Fitting a nanobody to a strand and a helix

An exposed strand asks a binder for precisely aligned backbone hydrogen bonds, while a helix bearing charged and nonpolar side chains asks for complementary charge and shape. This site presents both. The target is a putative redox protein from Cytophagales, annotated as a regulator of disulfide bond formation, and the binder is a nanobody. All structures and effects on binding here are computed, not measured.

Target sequence: MIKVIYQGNLRTQATHINSQNQIITDAPKDNHGKGEAFSPTDLVCSSLASCQMTMMGILAQREGINLEGLEAYVEKIMIDNPRRIGRIKITYTCPETLLLSVKEHEKLHRAAMTCPVALSLHSDIIQEVEWETLHLKA

Starting nanobody: QVQLQESGGGLVQAGGSLRLSCAASGSDVRGGVMGWYRQAPGKQREFVAISLNNVIARAGSVKGRFTISRDNAKNTVYLQMNSLEPEDTAVYYCNVYLGGVDYWGQGTQVTVSA

Numbering is sequential along each chain, rather than by an antibody scheme. Mutations are always in the binder, and each trial is built on and compared with the running best. Initially, the binder's CDR2 pairs with the target strand from Gln127 to Trp131, while its framework and CDR3 meet the target helix carrying Glu106, His109 and Arg110.

Trial 1. Binder Ile56 and Arg58 pair with the target strand, Ala57 touches target Val129, and Arg58 forms salt bridges with target Glu128 and Glu130. Is Ile56Leu+Ala57Ser+Arg58Tyr expected to increase affinity?

Result: Yes, an increase is expected, and this becomes the running best. The salt bridges go, but the pairing survives. Binder Ser57 adds a hydrogen bond to target His109, and binder Phe47 reaches target Trp131. These gains may outweigh the lost charge pairs, though no single mutation can be credited.

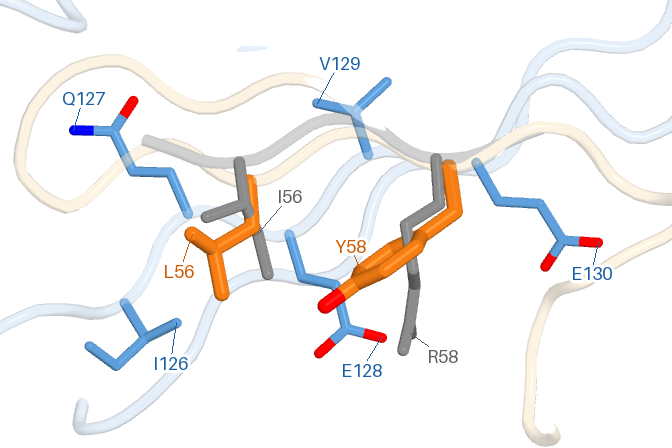
Arg58Tyr and Ile56Leu beside target Ile126 to Glu130, with old side chains gray, new ones orange and target residues blue. Throughout, dashed lines are the polar contacts of just the one model drawn; some don't hold up in repeat predictions, and the text doesn't count them.

Trial 2. Binder Gly32 in CDR1 and Asn53 in CDR2 make no lasting contact with the target. How is binding affected by Gly32Ala+Asn53Arg?

Result: Positively, in the prediction, and both are carried forward. Ala32 still has no steady partner and Arg53 only grazes target Leu119, so the contacts do not explain the gain.

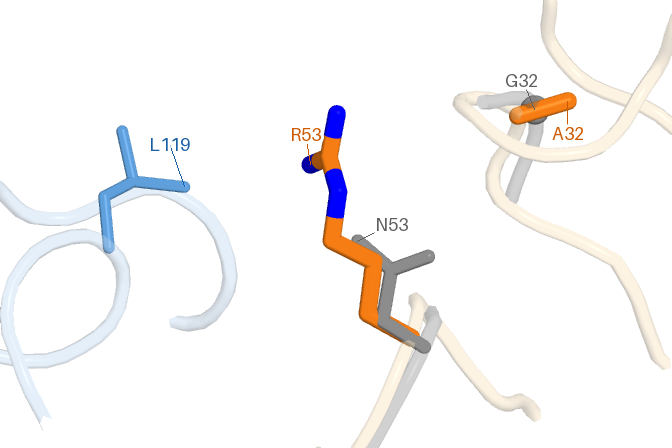
Asn53Arg and Gly32Ala, shown with target Leu119.

Trial 3. Binder Leu52 rests on target Met113, and binder Asn95 hydrogen-bonds to target Arg110. Binder Asn54 bonds through its side chain to the backbone of target Ser123 and Ile125, and through its backbone to target Gln127. Does Leu52Lys+Asn54Thr+Asn95Leu raise, lower or preserve binding?

Result: It lowers predicted binding sharply, and no reliable bound arrangement emerges. Putting charge at a nonpolar contact and removing two hydrogen-bonding amides could each contribute.

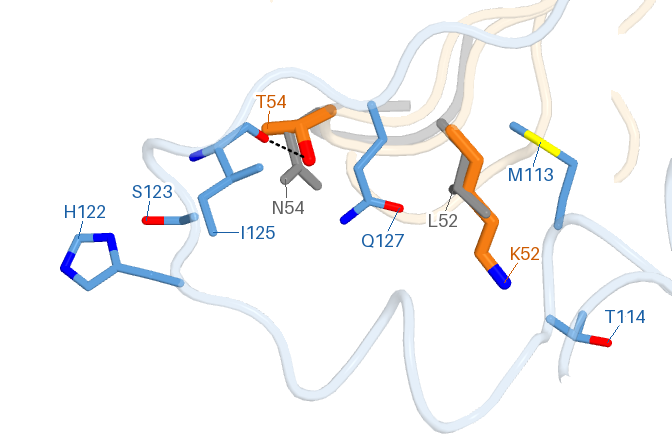
Asn54Thr and Leu52Lys with target Met113, Ser123, Ile125 and Gln127.

Trial 4. Binder Arg53 grazes target Leu119, Asn54 holds the target's Ser123 loop, and Tyr97 lies against target Arg110. Is Arg53Lys+Asn54Gly+Tyr97Phe likely to improve, impair or maintain binding?

Result: It likely impairs binding severely, and the nanobody cannot be placed with confidence. Two changes are conservative, so suspicion falls on glycine, which has no side chain to offer the loop.

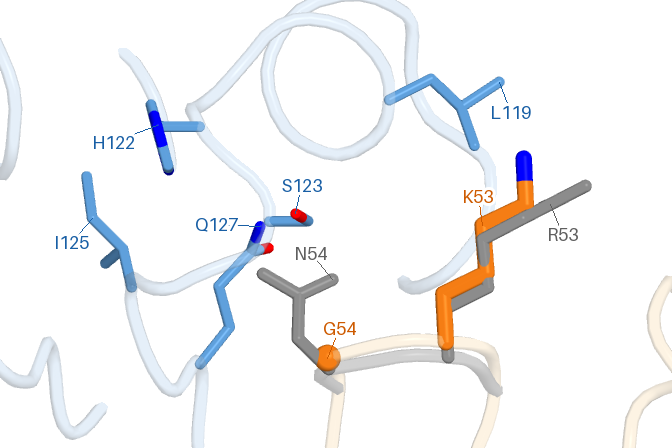
Asn54Gly and Arg53Lys with target Leu119, Ser123, Ile125 and Gln127.

Trial 5. Binder Val55 touches target Met113 and Gln127, while Ser57 bonds to target His109. Is Val55Ile+Ser57Ala expected to increase affinity?

Result: No; a large decrease is expected. Ile55 additionally reaches target Ala118, but the His109 bond disappears, and binder Phe47 and Leu52 lose target Trp131 and Met113, respectively. The missing hydroxyl, crowding by isoleucine, or both may be responsible.

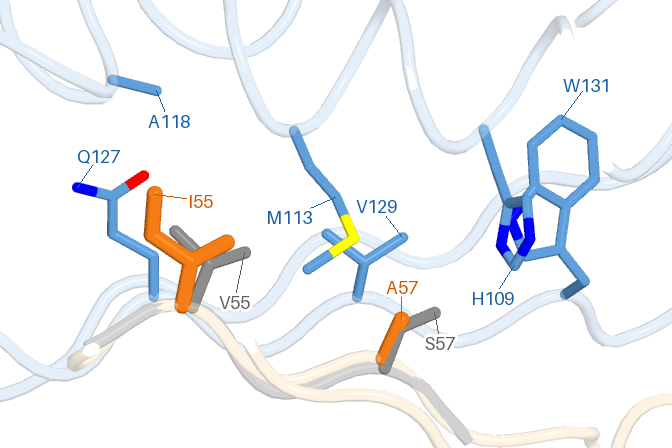
Val55Ile and Ser57Ala with target His109, Met113, Ala118 and Gln127.

Trial 6. Binder Ile50 sits against target His109 and Met113, Ser51 brushes that methionine, and Leu56 touches target Ile126. How is binding affected by Ile50Val+Ser51Arg+Leu56Ile?

Result: Negatively, as modelled. The shorter Val50 loses His109, Ile56 loses Ile126, and Arg51 gains no contact. Some packing appears elsewhere, but binder Tyr58 gives up a backbone bond to target Val129, suggesting a less well aligned strand.

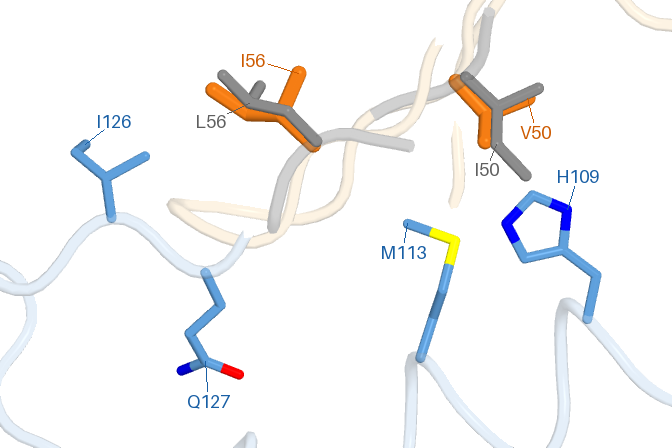
Leu56Ile and Ile50Val with target His109, Met113, Ile126 and Gln127.

Trial 7. Binder Arg53 skims target Leu119, Tyr58 pairs with the strand and touches target Glu128, and Asp102 forms salt bridges with target Lys103 and Arg110. Does Arg53Gly+Tyr58Ile+Asp102Asn raise, lower or preserve binding?

Result: It greatly lowers predicted binding. Gly53 has no stable contact, Ile58 and binder Gly60 lose their backbone bonds, and neutral Asn102 makes only a hydrogen bond to Arg110. A frayed pairing and weaker charge attraction are plausible causes.

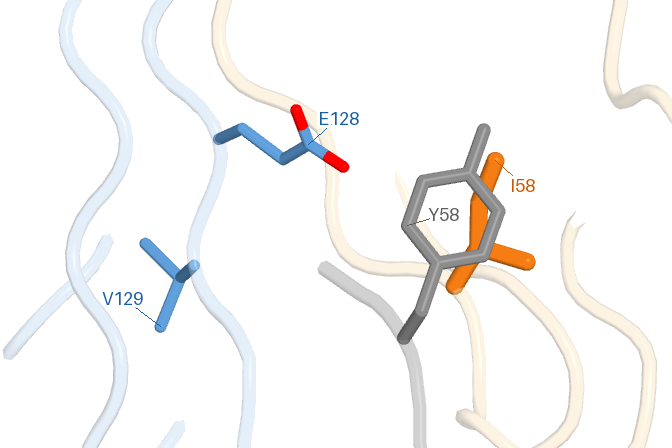
Tyr58Ile with target Glu128 and Val129.

Trial 8. Binder Asn54 bonds to the target's Ser123 loop, and Asn95 to target Arg110. Is Asn54Tyr+Asn95Tyr likely to improve, impair or maintain binding?

Result: Severe impairment is predicted, with no dependable model of the complex. Aromatic rings may not fit where the compact amides did.

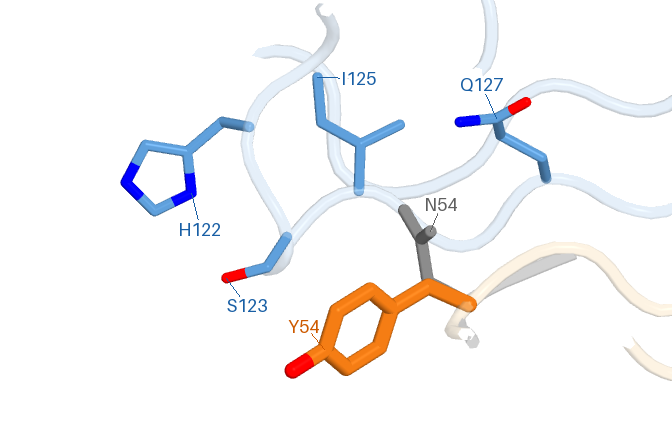
Asn54Tyr with target His122, Ser123, Ile125 and Gln127.

Trial 9. Binder Asn54 and Tyr58 hold opposite ends of the paired target strand. Is Asn54Gly+Tyr58Asp expected to increase affinity?

Result: No; a large decrease is expected, and the binder's placement is uncertain. Glycine cannot make the side-chain bonds to the loop, and aspartate may be repelled by target Glu128 and Glu130.

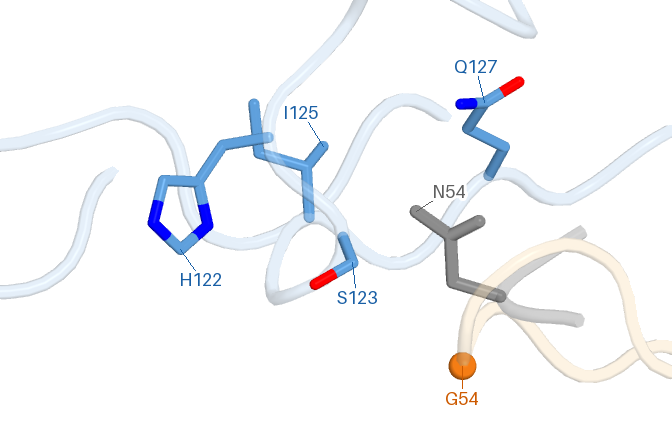
Asn54Gly with target His122, Ser123, Ile125 and Gln127.

Trial 10. Binder Asn54 engages the target loop, Leu56 the strand, and Asp102 target Lys103 and Arg110. How is binding affected by Asn54Leu+Leu56Val+Asp102Tyr?

Result: Very negatively, by prediction, leaving no trustworthy contacts to inspect. Leucine approximates asparagine's size without its hydrogen bonding, and tyrosine lacks aspartate's charge; either loss could matter.

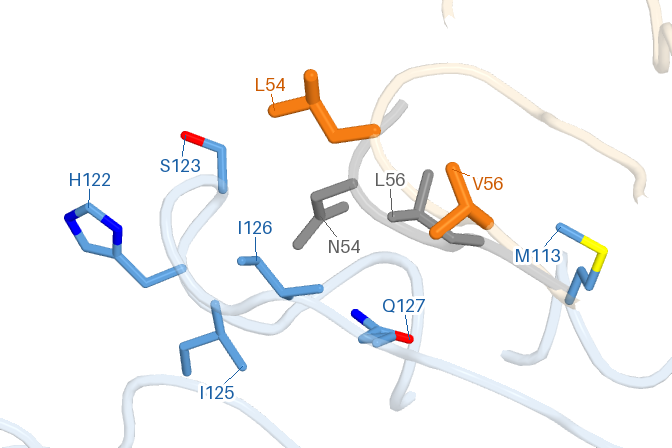
Asn54Leu and Leu56Val with target Ser123, Ile125, Ile126 and Gln127.

Trial 11. Binder Leu52 and Val55 both contact target Met113, while Leu56 touches target Ile126. Does Leu52Phe+Val55Thr+Leu56Ile raise, lower or preserve binding?

Result: It lowers computed binding steeply. Yet Phe52 adds target Thr114 and Leu119, Thr55 hydrogen-bonds to target Gln127, and Ile56 trades target Ile126 for Glu128. The contacts offer no clear explanation, although a hydroxyl beside methionine may be costly to bury.

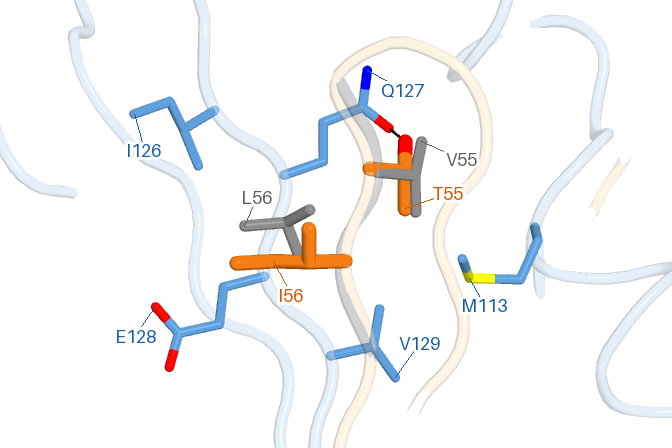
Leu56Ile and Val55Thr with target Met113 and Ile126 to Val129.

Trial 12. Binder Arg30, in CDR1, has no persistent target partner. Is Arg30Ser likely to improve, impair or maintain binding?

Result: It likely maintains binding, and the running best keeps arginine. Serine finds no partner either, which probably explains the similar prediction.

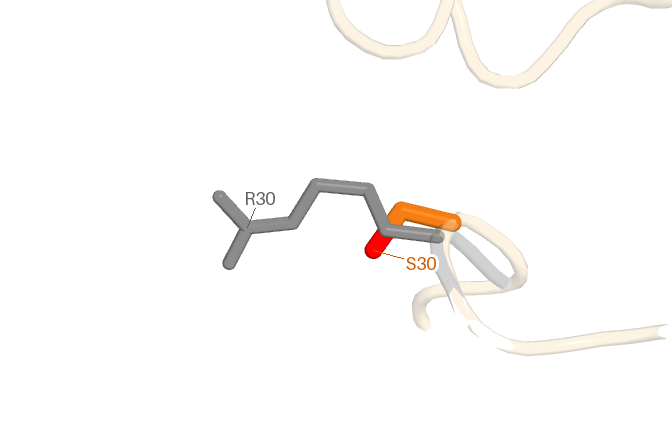
Arg30Ser, with no target residue near enough to draw.

Trial 13. Binder Val33, also in CDR1, makes no consistent target contact. Is Val33Ile expected to increase affinity?

Result: Yes, an increase is expected, and the mutation joins the running best. Ile33 now rests against target Arg110, so its extra carbon plausibly closes a small gap.

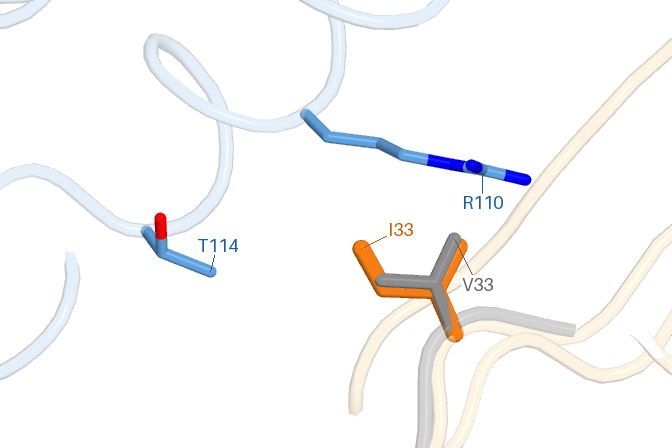
Val33Ile with target Arg110 and Thr114.

Trial 14. Binder Leu52 touches target Met113, Asn54 bonds to the target loop, and Tyr97 leans on target Arg110. How is binding affected by Leu52Phe+Asn54Gly+Tyr97Asp?

Result: Very negatively, as modelled. Phe52 again reaches target Thr114 and Leu119, and Asp97 forms a salt bridge with Arg110, but Gly54 merely brushes target Gln127. The additions apparently cannot replace the lost hydrogen bonds, and phenylalanine may carry its own cost.

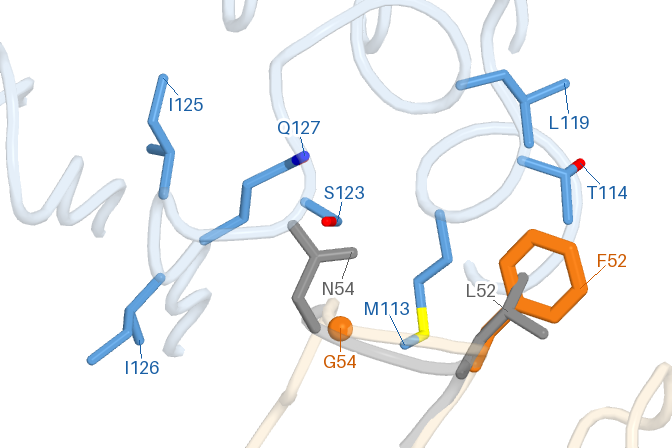
Asn54Gly and Leu52Phe with target Met113, Leu119, Ser123, Ile125 and Gln127.

Trial 15. Binder Leu56 pairs with the strand, Ser57 bonds to target His109, and Asp102 forms a salt bridge with target Arg110. Does Leu56Val+Ser57Ile+Asp102Tyr raise, lower or preserve binding?

Result: It greatly lowers predicted binding. Val56 reaches target Glu128, Ile57 adds target Met113, and Tyr102 hydrogen-bonds to target Glu106 and Arg110. However, the His109 bond, the salt bridge and binder Asn95's bond to Arg110 all vanish, probably outweighing those gains.

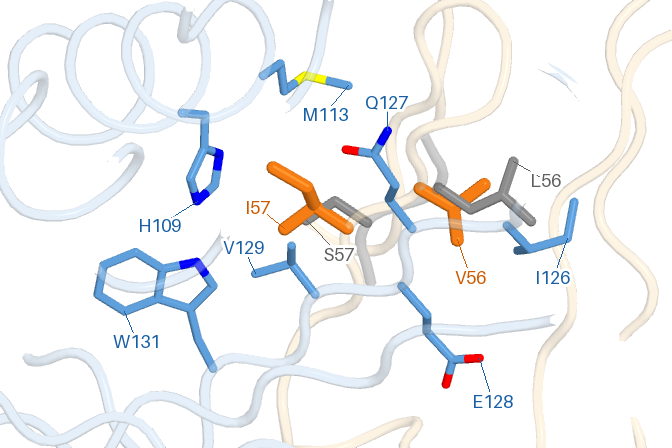
Ser57Ile and Leu56Val with target His109, Met113, Glu128 and Val129.

The overall best is the design from trial 13, carrying Gly32Ala+Val33Ile+Asn53Arg+Ile56Leu+Ala57Ser+Arg58Tyr. It is predicted to bind far better than the start, with moderate confidence in the modelled interface.

Final nanobody: QVQLQESGGGLVQAGGSLRLSCAASGSDVRGAIMGWYRQAPGKQREFVAISLRNVLSYAGSVKGRFTISRDNAKNTVYLQMNSLEPEDTAVYYCNVYLGGVDYWGQGTQVTVSA

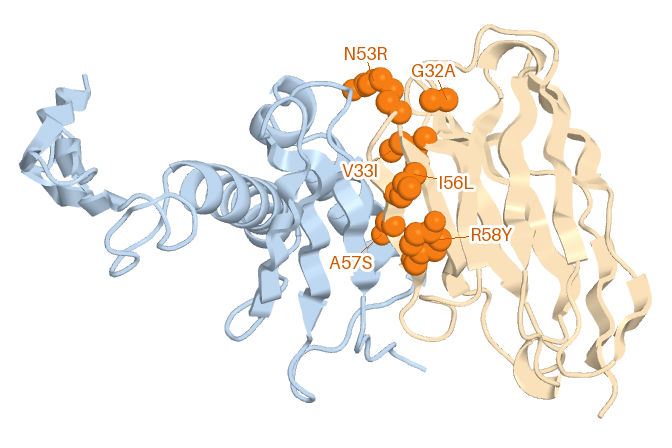
The final complex, with the target pale blue, the binder pale orange and side chains that differ from the start as orange spheres.

The predictions favor a binder whose residues 54, 56, 58 and 60 pair backbone to backbone with the target strand. They favor Asn54, whose small amide also holds the neighboring loop: every design replacing it fares far worse, although it is never changed alone. Leu56 and Tyr58 suit this pairing, and a positive charge at 58 appears dispensable.

Against the helix, they favor nonpolar binder Ile50, Leu52 and Val55 around target Met113, and the small hydroxyl of binder Ser57 at target His109. Target Arg110 takes packing from binder Ile33 and Tyr97, a hydrogen bond from Asn95 and negative charge from Asp102. Only Ile33's benefit is shown in isolation, and framework contacts, such as binder Arg45 with target Glu106, remain untested.

With the caution that grouped mutations share the blame, the predictions favor avoiding beta-branched residues at binder position 56, nonpolar ones at 57, loss of charge at 102, and extra packing bought at the expense of existing hydrogen bonds.